The target is a bacterial GFA family protein.

Target sequence: MTLANPLHGLSPAGERKPYAAGEESAMIRGSCLCGGVQFEARNLKGPFEFCHCARCRKVTGSAFAAGVYVAPEDFKLLQGQELVRVYRAPIRNAPPAYHSCFCSRCGSRVPDAFSCPPLIEIPAGCLDDDPGLRPEMHICVKVKAPWFAISDQLPQLD

Starting binder: GGPMTLTEFYQNLMGVWSMYENPKSGMTAEQALEKMQAIFRKFKRENKKPEKIKLAKRVFRFVARVMFRNTRKMYKEGLKWIKKQ

Computed backbone of the complex, before any changes:
């Protein structure tokens, strides 16, 4: 466990933090693999973390899932609404149910702007521009893929 | 069963954030902070290793910053409280 925060002096009060939310920020572009689904967002916000749980690994086909968040009023689907499909996972815990949105043409993940969430999660891999946010922690590390080694100094939550 | 893990602790705090952000919930900032505090107290009762407590405090401060981004008074109140823990 990396108790010493490698971000040194990360303070809620004023060190390197994204208070930039609420400033006039550049639109951040995003898309699915084939380009059929395209969107823009601004004022992206954390938390930005790597989730190692089994569901996230299966949904991404990778060692973890990563996403950032945006308020619905700061998100705009530019095209491809007709391509979006939803997988609704069975409820395993309390509501709400997990939804995974993907492009029906290419299969890659896209944001769920359609279930009316209070904040929209954008899969980080969909971003075509640098969001200016950086990952802050690893979660569900207890069930991390055995073939993947974490090599950064971020906090690892069991 | 077993002691609350750091991921569960984090997920419980994110659950409070989700309810606080939901206009239909009616949750006030004061209620949100109270729920975060209760979750932290439960974690601390179940986890005694100092390194876990330190990391839980970092997580608490992080979620408070996100949750109370538009209510600076409540954010500062949360920071004061967690510092005493």
């Amino acid at each position: 466990m990396t108790l010493a925060n490698p971000l040194h002096g990360l303070s809620p009060a004023g060190e390197r933090k994204p208070y930039a939310a609420g400033e006039e920020s550049a639109m951040i572009r995003g898309s699915c693999l084939c380009g059929g689904v395209q969107f823009e967002a601004r004022n992206l916000k954390g938390p930005f973390e790597f989730c190692h749980c089994a569901r996230c690994r299966k949904v991404t086909g990778s060692a973890f899932a990563a996403g950032v968040y945006v308020a619905p009023e700061d998100f705009k689907l530019l095209q491809g609404q007709e391509l979006v499909r939803v997988y609704r996972a069975p409820i395993r815990n309390a509501p709400p149910a997990y939804h995974s949105c993907f492009c029906s043409r290419c299969g890659s993940r896209v944001p769920d702007a359609f279930s009316c969430p209070p904040l929209i999660e954008i899969p980080a891999g969909c971003l075509d521009d640098d969001p200016g946010l950086r990952p802050e922690m690893h979660i569900c590390v207890k069930v991390k893929a055995p073939w993947f080694a974490i090599s950064d100094q971020l906090p690892q939550l069991d | 069963g077993g002691p609350m893990t750091l991921t569960e602790f984090y997920q419980n705090l994110m659950g409070v954030w989700s309810m606080y952000e939901n206009p239909k919930s009616g949750m006030t900032a004061e209620q949100a902070l109270e729920k975060m505090q209760a979750i932290f107290r439960k974690f601390k009762r179940e986890n005694k290793k100092p390194e876990k407590i330190k990391l839980a405090k970092r997580v608490f401060r992080f979620v408070a910053r996100v949750m109370f981004r538009n209510t600076r008074k409540m954010y500062k109140e949360g920071l004061k409280w967690i510092k005493k823990q």

All structures and binding outcomes here are predictions, with no measurements behind them.

The first design changes L to R at binder position 55, in helix 3, where leucine rests against the target's P155 and L157. Predicted binding shows a loss relative to the start, which remains the working design. No reliable pose emerges, but a charged side chain probably suits this nonpolar patch poorly.

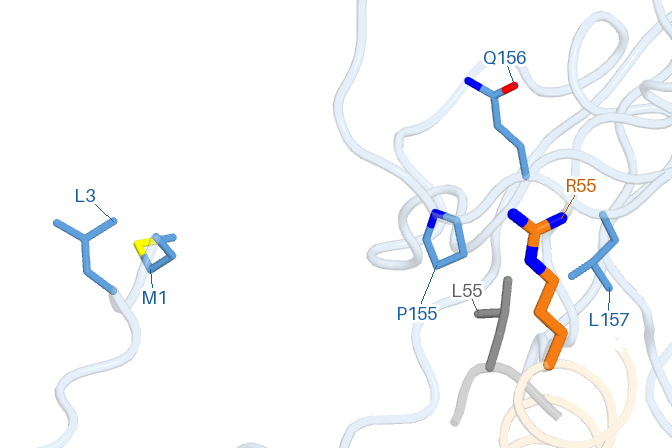
L to R at position 55, with the old side chain gray, the new one orange, and target residues including P155 and L157 blue. Only one of the repeated predictions is pictured each time, with dashes for its possible hydrogen bonds; the description keeps to bonds found in a majority of the models.

Also in helix 3, R to K at position 58 replaces an arginine that touches the target's P155. The modelled complex seems more tightly bound, and this becomes the working design. Lysine still touches P155 while the binder shifts. Its smaller charged tip may permit a better fit, though the contacts offer no clear explanation.

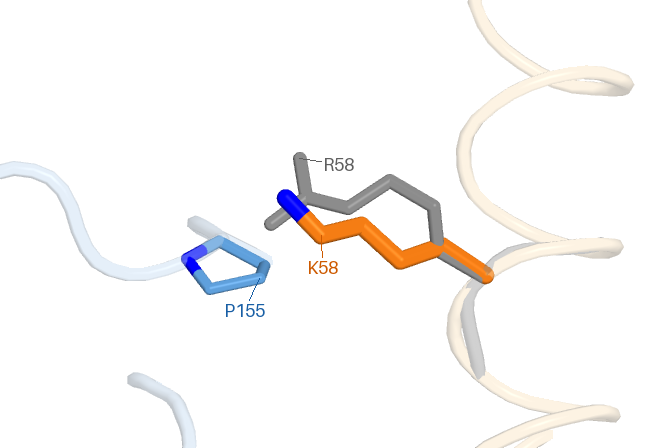
R to K at position 58 beside the target's P155, with the old binder laid onto the new pose.

The next design pairs Y to F at position 10 with R to A at position 65. Y10, in helix 1, hydrogen-bonds to the target's E49 and lies against M137, I139 and L157, while R65, in helix 3, has no lasting contact. The predicted consequence for complex formation is a loss, so neither replacement is kept. Without a dependable pose, the cause is unclear and could lie at either position.

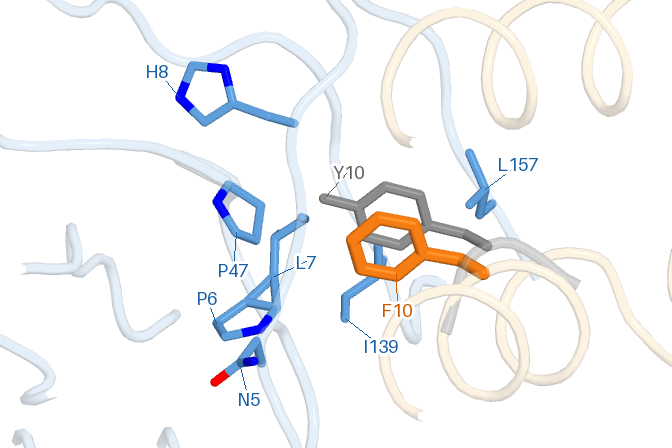
Y to F at position 10, with target residues including P47, I139 and L157.

T to A at position 7 replaces a helix 1 threonine that touches the target's I139 and hydrogen-bonds to the backbone of C140 and L157. Computed binding suffers greatly, and threonine stays. The variant cannot be placed with confidence. Alanine has no hydroxyl, so it probably gives up an anchor to the target's backbone.

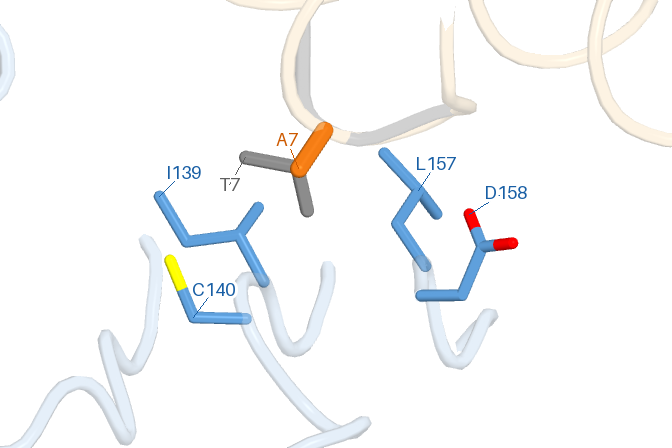
T to A at position 7, laid onto the earlier pose near the target's I139, C140, L157 and D158.

K to L at position 24 comes with V to L at position 59. The binder's K24 sits in a loop without a regular partner, and V59, in helix 3, meets the target's L157. The variant is expected to fall far short of the working design and is set aside. No trustworthy pose results. A larger residue at 59 may crowd L157, but the loop replacement could also contribute.

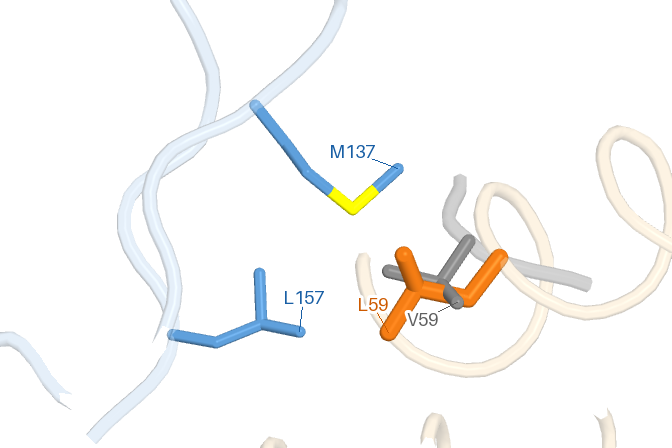
V to L at position 59, with the target's M137 and L157.

P to I at position 23 and R to T at position 69 alter binder loop residues that make no consistent contact in the working design. Predicted binding comes out about level, so the working design stands. The pose shifts and I23 reaches the target's G14 and E15, while T69 remains unengaged. Added contact evidently need not bring a net benefit.

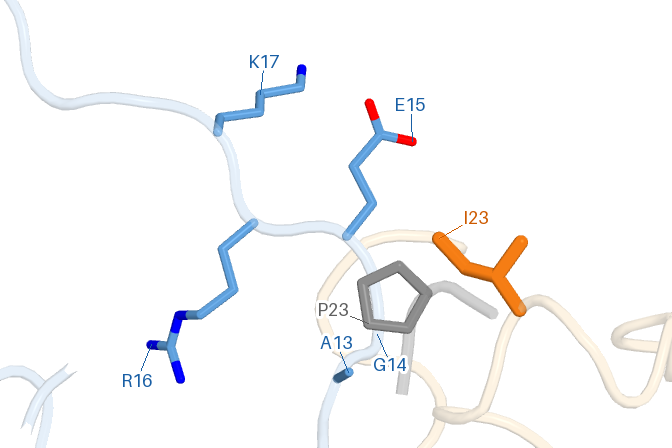
P to I at position 23, with target residues including G14 and E15.

L to W at position 6 replaces a helix 1 leucine that leans on the target's L157 and hydrogen-bonds through its backbone to D158. The modelled complex seems far more loosely bound, and the replacement is dropped. There is no reliable pose to inspect, but tryptophan's double ring is plausibly too bulky here.

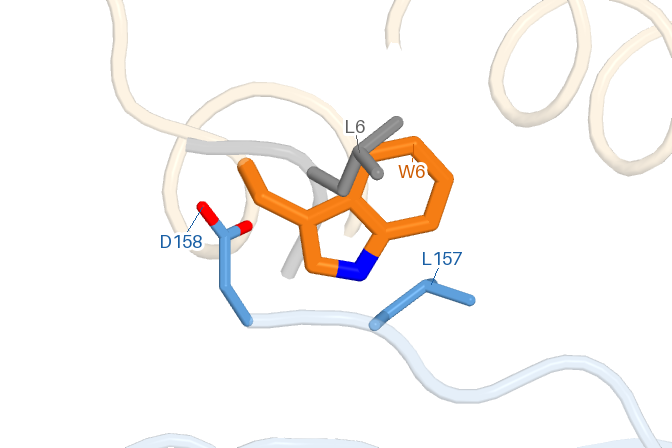
L to W at position 6, laid onto the earlier pose beside the target's L157 and D158.

Another design combines L to T at position 6 with V to S at position 66. L6 contacts the target's L157 and D158, whereas V66, in helix 3, has no stable partner. The predicted effect on complex formation is a large gain, and both replacements enter the working design.

T6 keeps leucine's contacts and adds hydrogen bonds to the side chain and backbone of D158, while S66 bonds to the backbone of the target's G46. The binder shifts, bringing its Y10 against the target's P47 and its M14 and W17 against the target's Y69, although T7 loses its bond to L157. Small hydroxyl-bearing residues seem to suit both sites, but their shares of the gain cannot be separated.

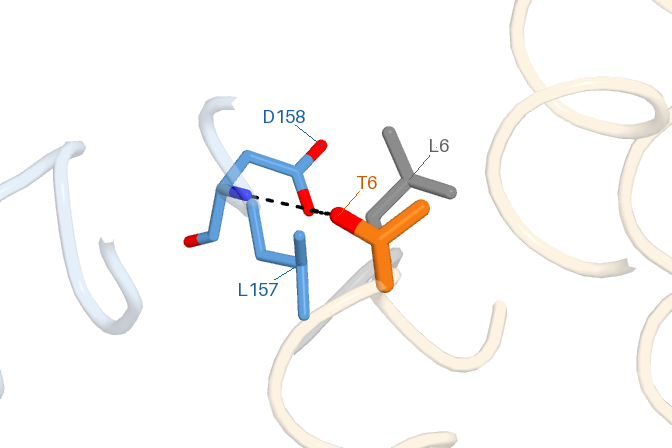
L to T at position 6, with the target's L157 and D158.

Y to F at position 10 now appears alone. The tyrosine touches the target's P47, E49, M137, I139 and L157 and hydrogen-bonds to E49. Computed binding is essentially unaffected, and Y10 stays. Phenylalanine loses the hydrogen bond but preserves the packing, suggesting that the ring matters more than the hydroxyl. This casts suspicion on position 65 in the earlier pairing, though the working design has since changed.

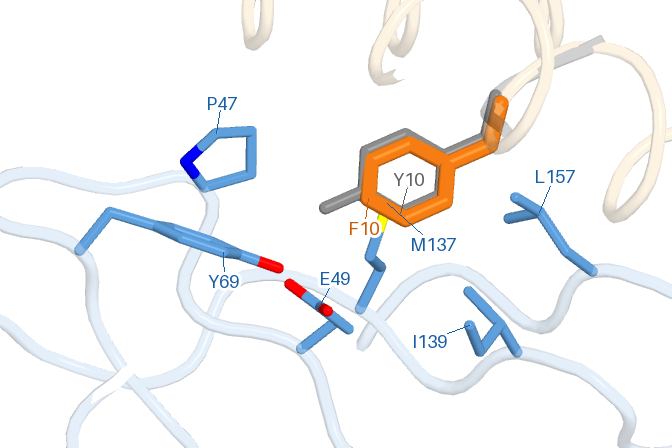
Y to F at position 10 among the target's P47, E49, Y69, M137, I139 and L157.

M to Q at position 14 accompanies R to M at position 65. M14, in helix 1, lies against the target's P47 and Y69, and R65 now forms a salt bridge with the target's E136. The variant is expected to bind far less well than the working design and is discarded. It adopts a different pose, with Q14 only grazing the target's D158 and M65 resting on G46 and P47. Losing nonpolar packing, the salt bridge or both may be responsible.

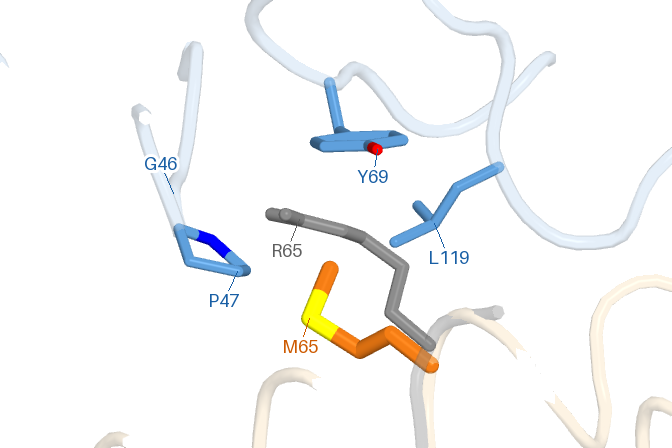
R to M at position 65 near the target's G46, P47, Y69 and L119, with the old binder laid onto the new pose.

T to H at position 6 is paired with F to Y at position 62. T6 touches the target's L157 and hydrogen-bonds to D158, while F62, in helix 3, meets the target's P47, E136 and M137. Predicted binding shows a large loss, and neither replacement is kept.

H6 retains the packing and the bond from its own backbone but lacks threonine's additional bonds, and Y62 lies against the target's M137 and P155. The binder also loses the salt bridge from its K52 to D158 and the bond from its S66 to G46. Either larger side chain could be unsettling these polar links.

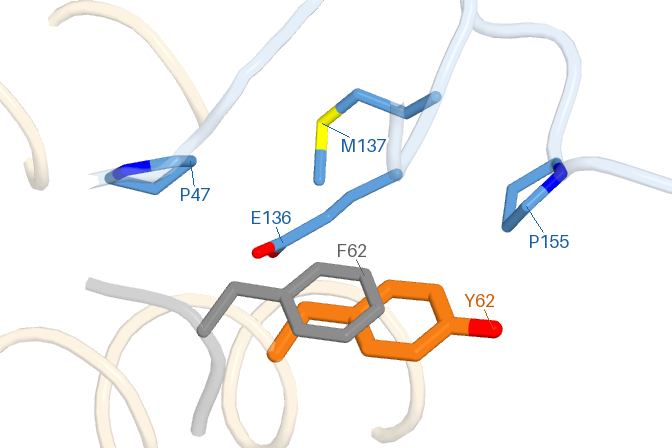
F to Y at position 62, with the target's P47, E136, M137 and P155.

E to V at position 21 replaces a helix 1 glutamate lying against the target's P118 and L119. The modelled complex seems about as tightly bound, so E21 stays. Valine covers the same residues, suggesting that this contact needs no charge. The binder's R69 also no longer sits near the target's similarly charged K45, without evident benefit.

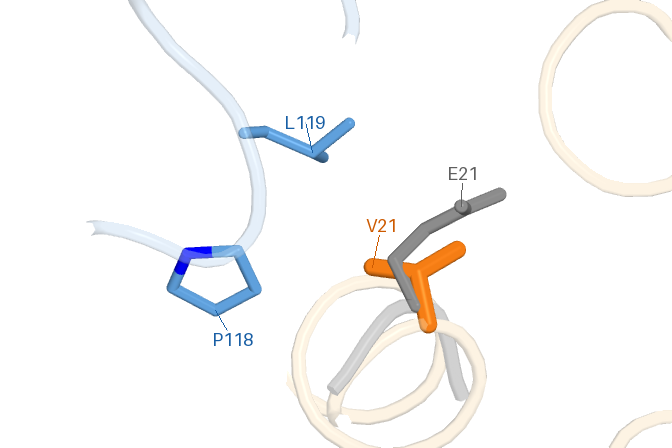
E to V at position 21, with the target's P118 and L119.

Y to R at position 10 comes with K to R at position 54. Y10 bonds to the target's E49 amid P47, M137, I139 and L157, while K54, in helix 3, has no persistent contact. The predicted consequence is weaker binding, and the working design stands. R10 forms a salt bridge with E49, hydrogen-bonds to the target's Y69 and still touches I139 and L157, but leaves P47 and M137. Since R54 remains unengaged, lost aromatic packing is the likelier cause, though this design does not isolate it.

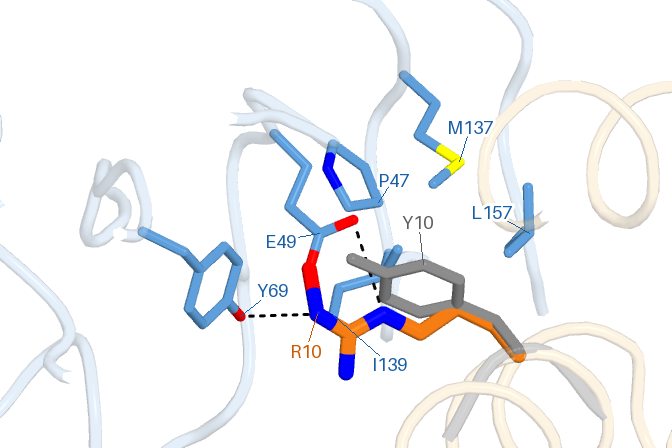
Y to R at position 10 among the target's P47, E49, Y69, M137, I139 and L157.

In helix 1, W to M at position 17 joins S to M at position 18. W17 covers the target's K45, G46, Y69 and L119, while S18 only brushes P118 and L119. The variant is expected to surpass the working design in binding, and it takes that place.

M17 meets the target's K45, P47 and L119, and M18 meets Y69 and L119. The binder's E21 gains a salt bridge to K45, and its S66 gains a backbone hydrogen bond to K45 and contact with G46, although its R65 loses the bridge to E136. The flexible methionines may together follow this surface better than a rigid ring beside a short serine.

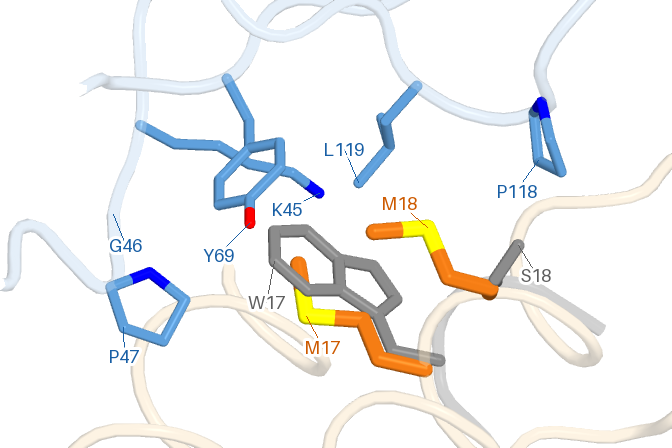
W to M at position 17 and S to M at position 18, with target residues including K45, P47, Y69 and L119.

F to V at position 62 shrinks a side chain that now touches the target's E136 and M137. Predicted binding is on a par with the working design, so F62 stays. Valine reaches both residues and also P47, suggesting that a ring is unnecessary here. The binder's S66 gains contact with P47, while its M17 loses L119.

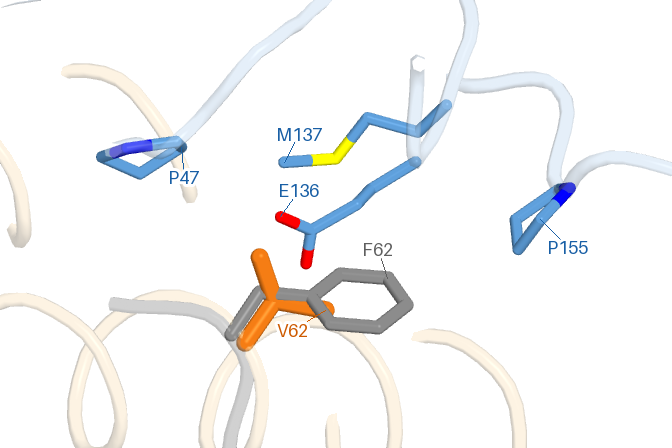
F to V at position 62, with the target's P47, E136, M137 and P155.

The best design overall carries T6, M17, M18, K58 and S66. Its interface is confidently modelled, and it is predicted to bind far better than the start.

Final binder: GGPMTTTEFYQNLMGVMMMYENPKSGMTAEQALEKMQAIFRKFKRENKKPEKIKLAKKVFRFVARSMFRNTRKMYKEGLKWIKKQ

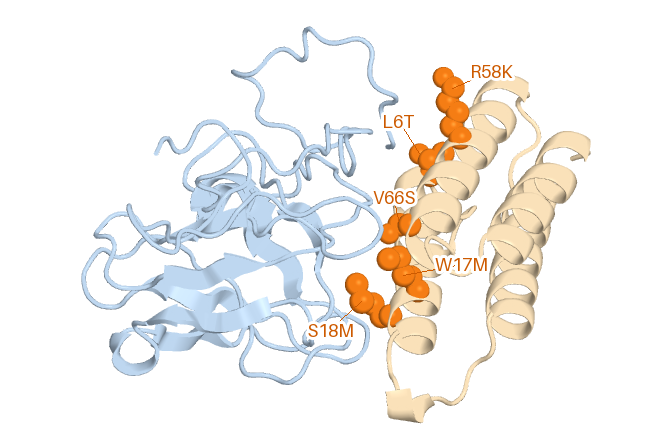
The whole final complex, with the target pale blue, the binder pale orange and side chains that differ from the start as orange spheres.

The predictions favor a binder that lays helices 1 and 3 against a target surface made mostly of loops. Small hydroxyl-bearing residues appear to anchor it: T6 to the target's D158, T7 to C140 and S66 to G46. Binder position 10 favors an aromatic ring against the target's P47, M137, I139 and L157. Methionines at 14, 17 and 18 cover the target's P47, Y69 and L119, and the binder's L55 and V59 cover the patch around L157. Salt bridges join the binder's E21 and K52 to the target's K45 and D158, respectively. Lysine is preferred to arginine at binder position 58, and valine is tolerated at 21 and 62.

The predictions disfavor bulk at binder position 6, loss of the hydroxyl at 7 and arginine at 55. Less certainly, because they appear only in paired replacements, they also argue against arginine at 10, glutamine at 14, leucine at 59, tyrosine at 62 and removing the arginine at 65.